Designing a nanobody against a DUF5678 protein

The target is a DUF5678 domain-containing protein from Candidatus Curtissbacteria, and the sequence shown may be just one domain of it.

Target sequence: MVENARQRAMESFRQFEKDCDFRNAHLDEWHQEHGHQWVAVFQEELVATAGSKQKLYEELEVKGISKKEAVRAKLGVPRTIPH

Starting nanobody (VHH): QVQLVETGGGLVQAGGSLRLSCATSGFDFSRRGMGWYRQAPGKERELVASIYRKGNTNYADSVKGRFTISRDNAKNTISLEMNSLKPDDTAVYYCNIVASIGGKPDNWGQGTQVTVSS

Computed backbone of the complex, before any changes:
């Protein structure tokens, strides 16, 4: 029980890190092409875009994706200070 | 350029089944989440099923247990198996990418009509 939960937590953390890497590898392209949007990445895939944070969360809910597990970003912020 | 061609619609009696197919081209299909949407007259287009790059799926509550989405990365197609059809499922069905930076309103195909008679 505890061992299985620890393994799932480690896999989830590794997936979150891969999703951060995916976002970072695409930020310049997304910003140059499409301007100011909220985006969400889950399992190394762009899964939602929206014009506001609230609408992004609504899109994630409709798609069955936990907003806590998705890597989110707002396009158009300065690239020198990642959040 | 992105092309999406839906087929397999038709007229069917309530309780019947249909299988829709979507042929795609002009993008890297294997790296994109795909979805089936539907639009009934006078209503907004709604997402009814989605399938993501790693194979996980999601369904709208109104179709869960009755519809099954699948993808074939070798053929760049997705399919929607529709069982236990109801008159409320009557709509034009469309396939599309589930998320795209910038959005392209003219990415939609012509759709395929599904009509379920009582």
């Amino acid at each position: 029980m505890v061992e299985n939960a620890r393994q799932r937590a480690m896999e989830s953390f590794r997936q979150f890190e891969k999703d951060c890497d995916f976002r970072n590898a695409h930020l310049d392209e997304w910003h140059q092409e499409h301007g100011h949007q909220w985006v969400a990445v889950f399992q190394e895939e762009l899964v939602a875009t929206a014009g506001s944070k609230q609408k992004l969360y609504e899109e994630l809910e409709v798609k069955g994706i936990s907003k806590k597990e998705a890597v989110r970003a707002k396009l158009g912020v300065p690239r020198t200070i990642p959040h | 350029q992105v092309q999406l061609v839906e087929t397999g619609g038709g007229l069917v009696q309530a309780g019947g089944s249909l299988r829709l197919s979507c042929a795609t081209s002009g993008f890297d299909f294997s790296r994109r989440g795909m979805g089936w949407y539907r639009q009934a007259p006078g209503k907004e287009r709604e997402l009814v099923a989605s399938i993501y790059r790693k194979g996980n799926t999601n369904y709208a509550d109104s179709v869960k247990g009755r519809f099954t989405i699948s993808r074939d990365n070798a053929k760049n197609t997705i399919s929607l198996e529709m069982n236990s059809l109801k008159p409320d499922d009557t709509a034009v069905y469309y396939c599309n990418i589930v998320a795209s930076i910038g959005g392209k309103p003219d990415n939609w195909g012509q759709g395929t009509q599904v009509t379920v008679s009582s």

The site centres on the target's strands and connecting loop from F42 to T49. Beside them lie the helical residues H34, E59, V62 and K63. The nanobody approaches mainly through its second and third binding loops, CDR2 and CDR3.

Every structure and binding outcome here is a computed prediction, not a measurement. Each mutant carries one change to the binder and is compared with the reference, the best design so far, which at first is the starting nanobody. Numbering runs sequentially along each chain rather than following an antibody scheme.

1. In CDR3, the binder's G102 hydrogen-bonds through its backbone to target H34. Does G102->S reduce affinity for the target? Prediction: Yes, affinity seems to decrease sharply. The mutant has no reliable docking position, so its contacts are unknown. Glycine allows backbone shapes that most residues resist, and this loop may need one of them.

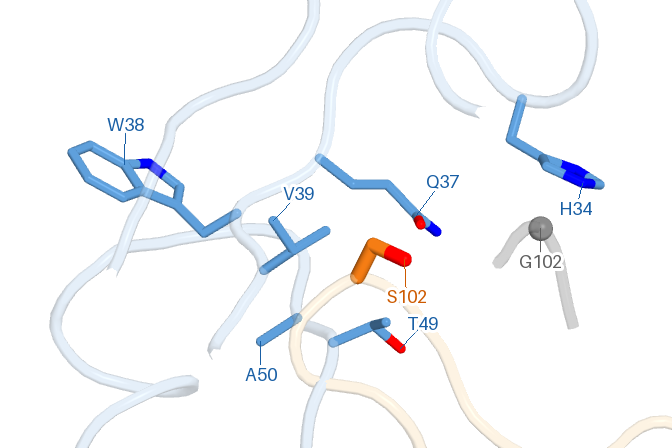
G102->S near target H34, Q37 and T49, with the old side chain in gray, the new one in orange and target residues in blue. Dashes in these pictures mark polar contacts in a single prediction; some don't hold up in repeat predictions, and the text doesn't count them.

2. The binder's S100, also in CDR3, only grazes target L46 and T49. How would S100->G change engagement with the target? Prediction: It weakens engagement, and the model cannot place the binder with confidence. Such light contact hardly explains the loss, though removing the side chain may leave the loop too flexible.

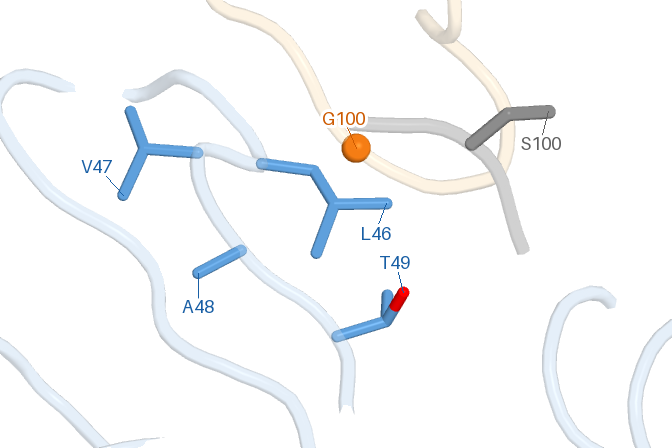
S100->G beside target L46, V47, A48 and T49.

3. Alanine at the same position, next to target L46 and T49, keeps serine's small size but lacks its hydroxyl. Does S100->A compromise binding? Prediction: Yes, binding is compromised, and the docking is again uncertain. Since alanine adds little flexibility, the missing hydroxyl is a plausible cause shared with the glycine mutant.

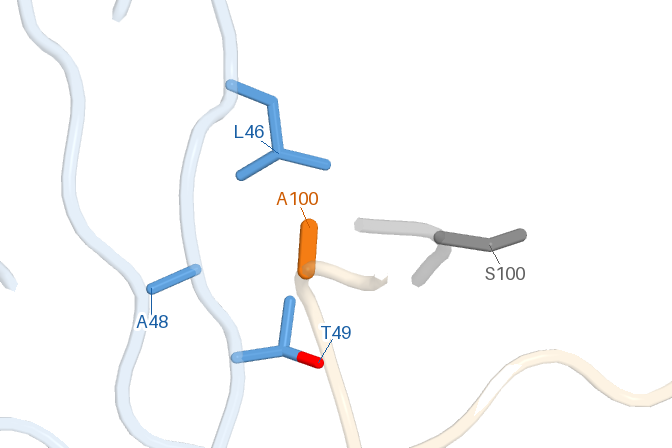
S100->A beside target L46, A48 and T49.

4. Leucine offers a larger hydrophobic surface where the binder's S100 brushes target L46 and T49. If S100->L were the only difference from the reference, would binding remain the same? Prediction: No, it would decrease greatly. No dependable complex emerges. Leucine also lacks the hydroxyl, and its bulk may crowd the target's strand, suggesting that this position suits a small polar residue.

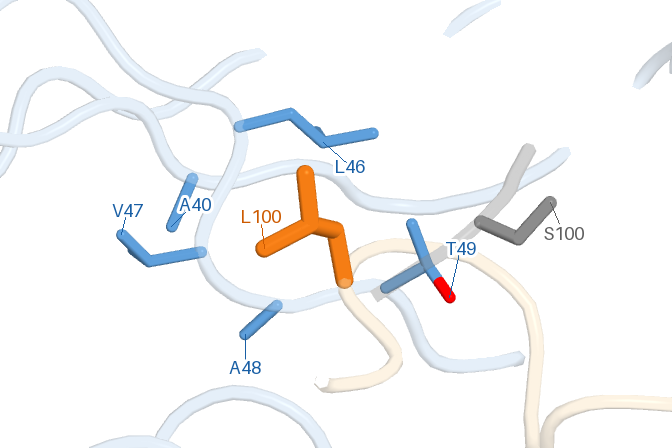
S100->L among target A40, L46, V47, A48 and T49.

5. Tyrosine puts an aromatic ring on the binder's G102, whose backbone bonds to target H34. In which direction does G102->Y shift affinity? Prediction: Downward; affinity likely drops, with no convincing placement of the binder. Like serine, tyrosine may restrict the loop's backbone, but why the larger residue costs less is unexplained.

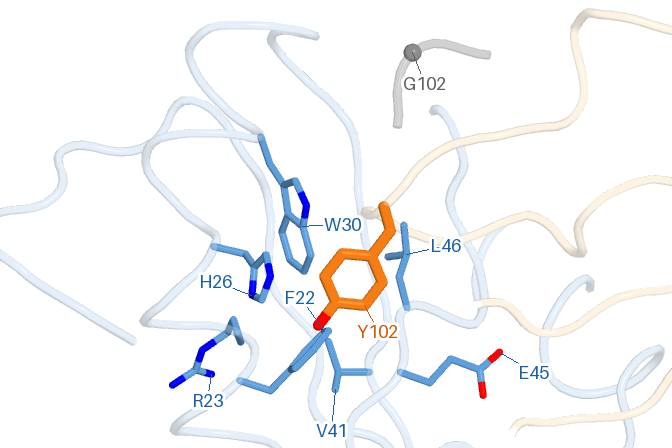
G102->Y with target F22, H26, W30 and L46.

6. In CDR2, the binder's N58 hydrogen-bonds to the backbone of target V62 and rests against target K63. Does N58->F reduce affinity? Prediction: Yes, affinity seems to decrease, and the binding position becomes doubtful. A phenyl ring cannot replace the amide's hydrogen bond, and it probably suits the exposed backbone at this helix end poorly.

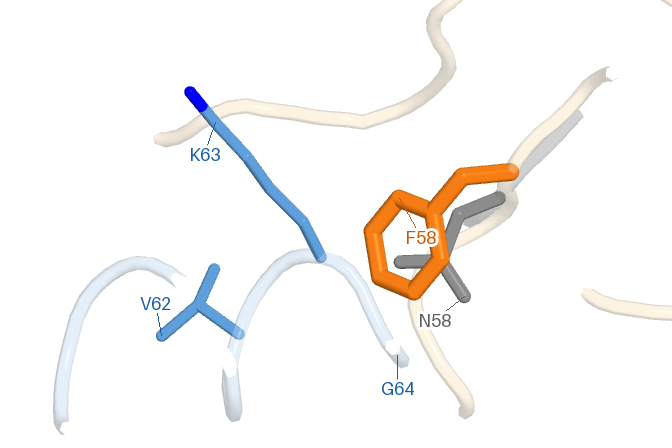
N58->F beside target V62, K63 and G64.

7. The binder's I101, in CDR3, lies against target W30, H34 and L46, and its backbone bonds to that same histidine. How would I101->A change engagement? Prediction: It weakens engagement severely. The model finds no trustworthy arrangement of the pair. Alanine removes most of the hydrophobic side chain, which likely anchors the loop on this patch.

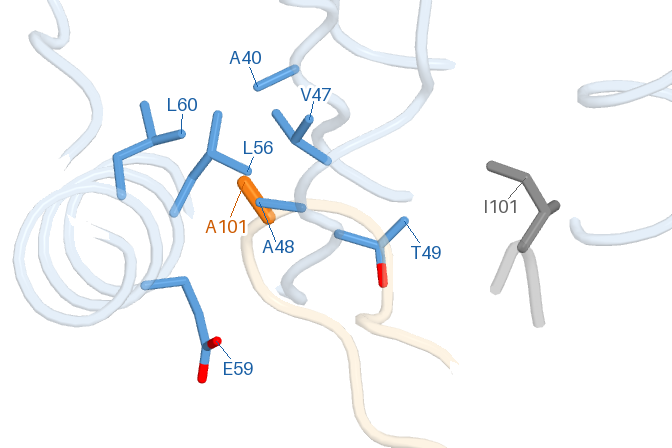
I101->A with target V47, A48, T49 and E59.

8. Asparagine adds a short amide side chain at the binder's G102, which so far holds target H34 through its backbone. Does G102->N compromise binding? Prediction: It doesn't; it strengthens it, and this mutant becomes the reference. N102 hydrogen-bonds to target H34. Asparagine tolerates glycine-like backbone shapes better than serine or tyrosine does, so it may preserve the turn while adding a polar contact.

The interface also shifts elsewhere. The binder's R32, in CDR1, gains a salt bridge to target E45, while its R53 loses a backbone bond to that glutamate. The binder's Y52 moves from target E45 and V47 onto target F42 and Q43.

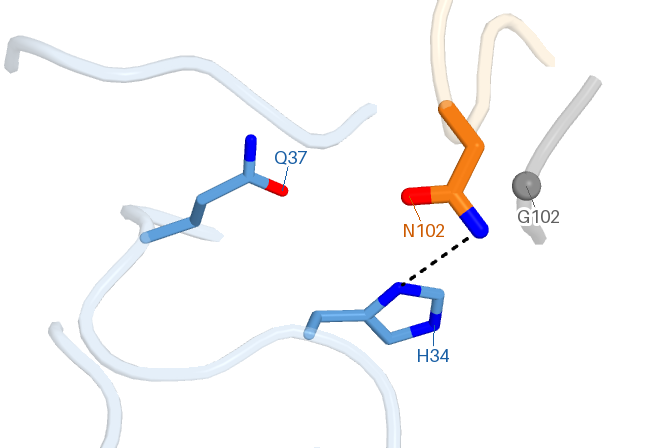
G102->N beside target H34 and Q37.

9. The binder's V98, in CDR3, leans on target K63 and bonds to it through the backbone. If V98->W were the only difference from the reference, would binding remain the same? Prediction: No, it would fall steeply. The mutant cannot be docked with any certainty. The large indole probably does not fit where a compact valine lets the backbone approach the lysine.

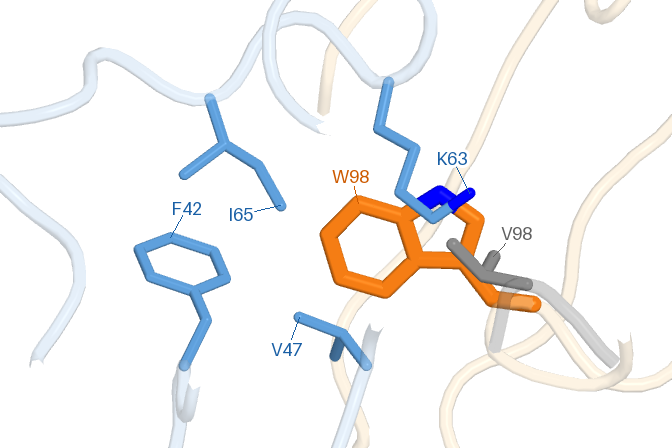
V98->W among target F42, V47, K63 and I65.

10. The binder's N102 hydrogen-bonds to target H34, and threonine offers a hydroxyl in place of its amide. In which direction does N102->T shift affinity? Prediction: Downward; affinity likely drops a long way, and no clear binding mode remains. As with serine, polarity alone seems insufficient. Threonine is shorter and branches next to the backbone, which may spoil both reach and loop shape.

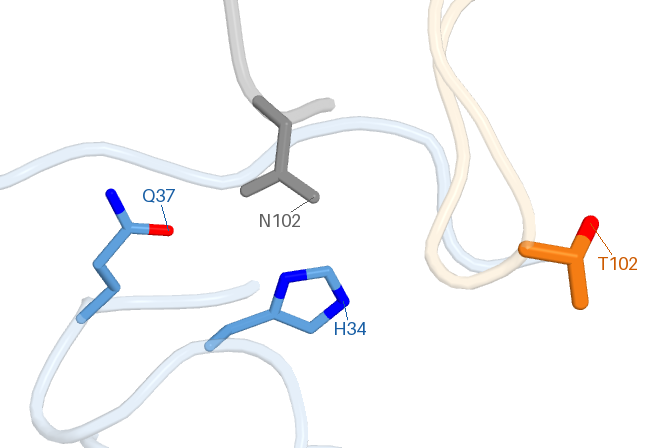
N102->T beside target H34 and Q37.

11. In CDR3, the binder's A99 sets its methyl group against target V47. Does A99->G reduce affinity? Prediction: Yes, affinity seems to decrease markedly, leaving the binder's position unresolved. Glycine removes a small hydrophobic contact and loosens the backbone, and either effect could unsettle the loop along the target's strand.

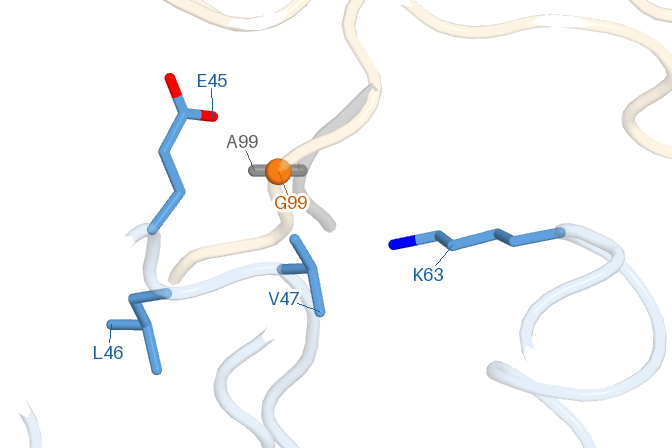
A99->G near target E45, L46, V47 and K63.

12. The binder's Y52, in CDR2, now rests on target F42 and Q43. How would Y52->W change engagement? Prediction: It strengthens engagement, so W52 joins N102 in the reference. Tryptophan contacts target F42, V47, K63 and I65 and hydrogen-bonds to the lysine's backbone. Its broad ring likely fills this largely hydrophobic hollow better, while its ring NH offers a hydrogen-bond donor.

Nearby, the binder's R53 and K54 gain backbone bonds to target Q43, and its R32 settles against target E45. The binder's K54 leaves the like charge of target K18 but gives up a salt bridge to target E44. The binder's N58 also loses a bond to the backbone of target G64.

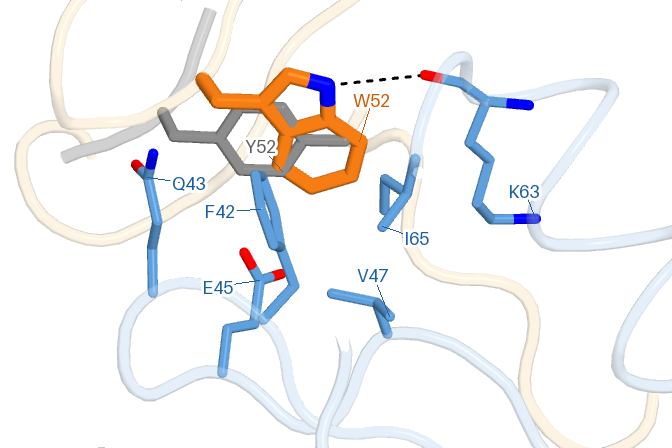
Y52->W among target F42, Q43, V47, K63 and I65.

13. In this reference, the binder's I101 sits against target L46 and T49. Does I101->V, which removes a single carbon, compromise binding? Prediction: Yes, binding is badly compromised. Valine makes only glancing contact with target H34 and L46. The binder's S100 loses its backbone pairing with target V47 and T49, and its R53 loses the bond to target Q43. Together with the alanine mutant, this suggests that isoleucine's full length helps seat the loop.

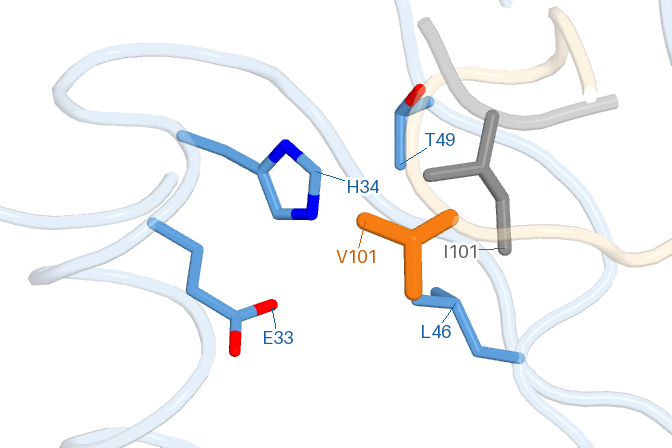
I101->V near target E33, H34, L46 and T49.

14. The binder's N58 now lies against target K63 and G64. If N58->E were the only difference from the reference, would binding remain the same? Prediction: No, it would decrease substantially, and the model settles on no credible complex. Despite the nearby lysine, a negative charge may be repelled by the backbone carbonyls at the helix end. Both glutamate and phenylalanine are also larger than asparagine and lack its side-chain donor.

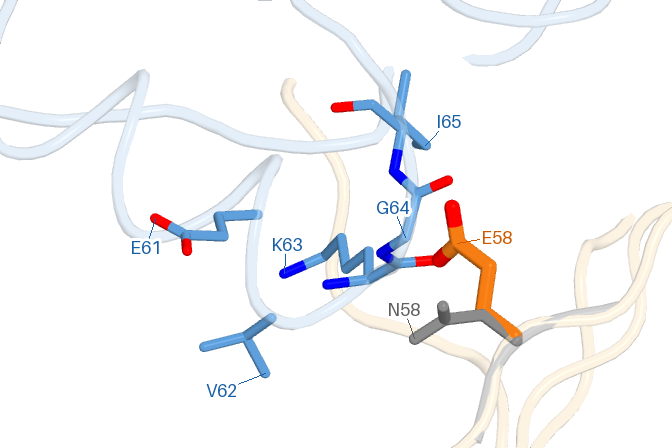
N58->E beside target E61, V62, K63, G64 and I65.

15. The binder's W52 covers target F42, V47, K63 and I65 and bonds to the lysine's backbone. In which direction does W52->I shift affinity? Prediction: Downward; affinity likely plunges, and the docking is unreliable. Isoleucine is hydrophobic but has neither a flat ring nor a side-chain donor. Tyrosine and tryptophan have both, which may explain their advantage.

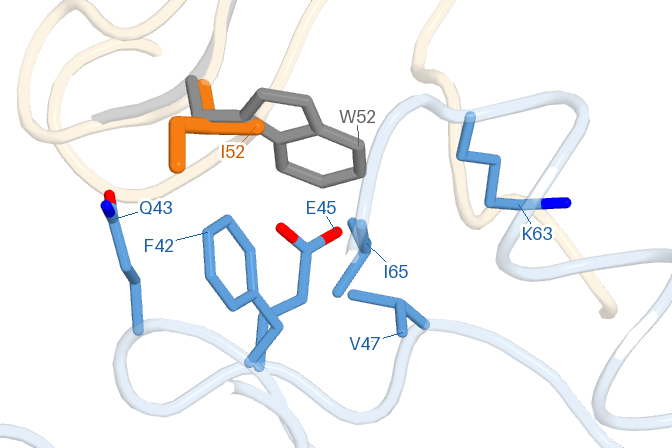
W52->I among target F42, V47, K63 and I65.

16. In CDR2, the binder's K54 hydrogen-bonds to target Q15, touches target Q43 and bonds to the latter through its backbone. Does K54->T reduce affinity? Prediction: No, affinity seems steady, and the reference keeps lysine. Threonine gives up target Q15 but retains both contacts with target Q43 and adds another hydrogen bond to it. The binder's N56 loses its bond to that glutamine, and its W52 and N58 no longer press on target K63. The gains and losses may roughly cancel.

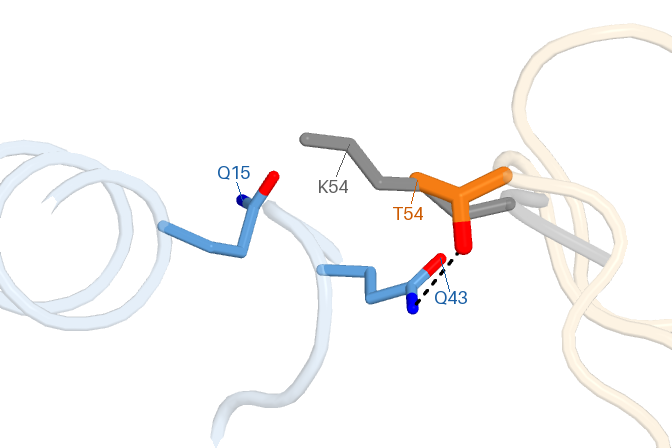
K54->T with target Q15 and Q43.

17. The binder's V98 rests against target K63, just ahead of the CDR3 stretch that pairs with the target's strand. How would V98->P change engagement? Prediction: It weakens engagement greatly. Proline makes a backbone bond to target K63, but the binder's S100 loses its backbone pairing with target V47 and T49 and its bond to target E59. The rigid ring probably bends the loop out of alignment.

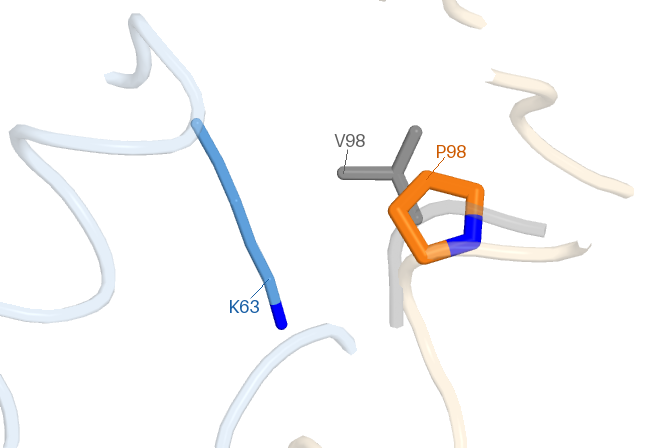
V98->P beside target K63.

18. With W52 in place, the binder's N102 hydrogen-bonds to both H34 and Q37 of the target. Does N102->G, which restores the starting residue, compromise binding? Prediction: Yes, binding is heavily compromised, and the binder has no well-defined position. Glycine should still permit the turn, so the loss suggests that the amide itself matters and that W52 cannot make up for it.

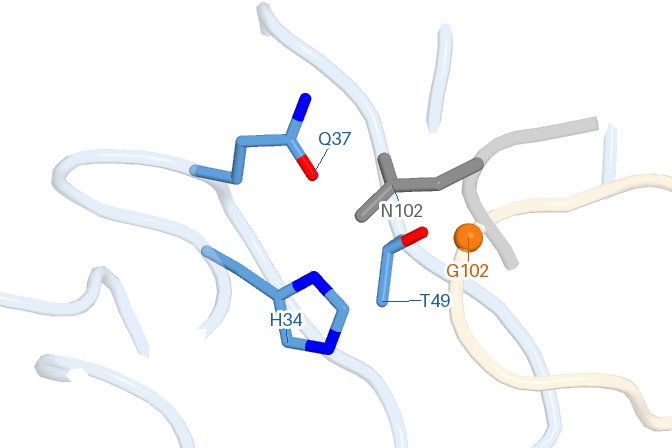
N102->G near target H34, Q37 and T49.

The best design overall is mutant 12, which carries G102->N and Y52->W. It is predicted to bind far better than the starting nanobody, although its modelled interface is only moderately certain.

Final nanobody: QVQLVETGGGLVQAGGSLRLSCATSGFDFSRRGMGWYRQAPGKERELVASIWRKGNTNYADSVKGRFTISRDNAKNTISLEMNSLKPDDTAVYYCNIVASINGKPDNWGQGTQVTVSS

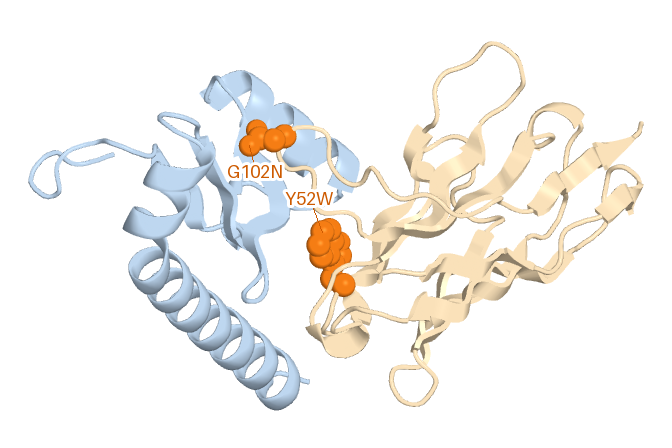
The whole final complex, with the target in pale blue, the binder in pale orange and the side chains that differ from the start as orange spheres.

For this target, the predictions favor a CDR3 that lies closely along the strand. The binder's S100 pairs backbone to backbone with target V47 and T49 and also bonds to target E59 and K63, so a small polar side chain suits it. Around it, the preferred binder residues are a compact V98 against target K63, A99 on target V47, a full-length I101 on target L46 and T49, and the amide of N102 reaching target H34 and Q37.

In CDR2, the predictions favor a broad aromatic donor, tryptophan, at binder position 52 over target F42, V47, K63 and I65, and a small neutral amide at position 58. Position 54 accepts lysine or threonine. The binder's R32 and R53 form salt bridges with target E45 and E44, respectively, though neither arginine is tested by a change.

The changes to avoid in the binder, by these predictions, are bulk at 58, 98 or 100, negative charge at 58, proline at 98, and trimming any side chain from 99 to 102. Isoleucine is a poor substitute for the ring at 52, as are serine, threonine and tyrosine for the amide at 102.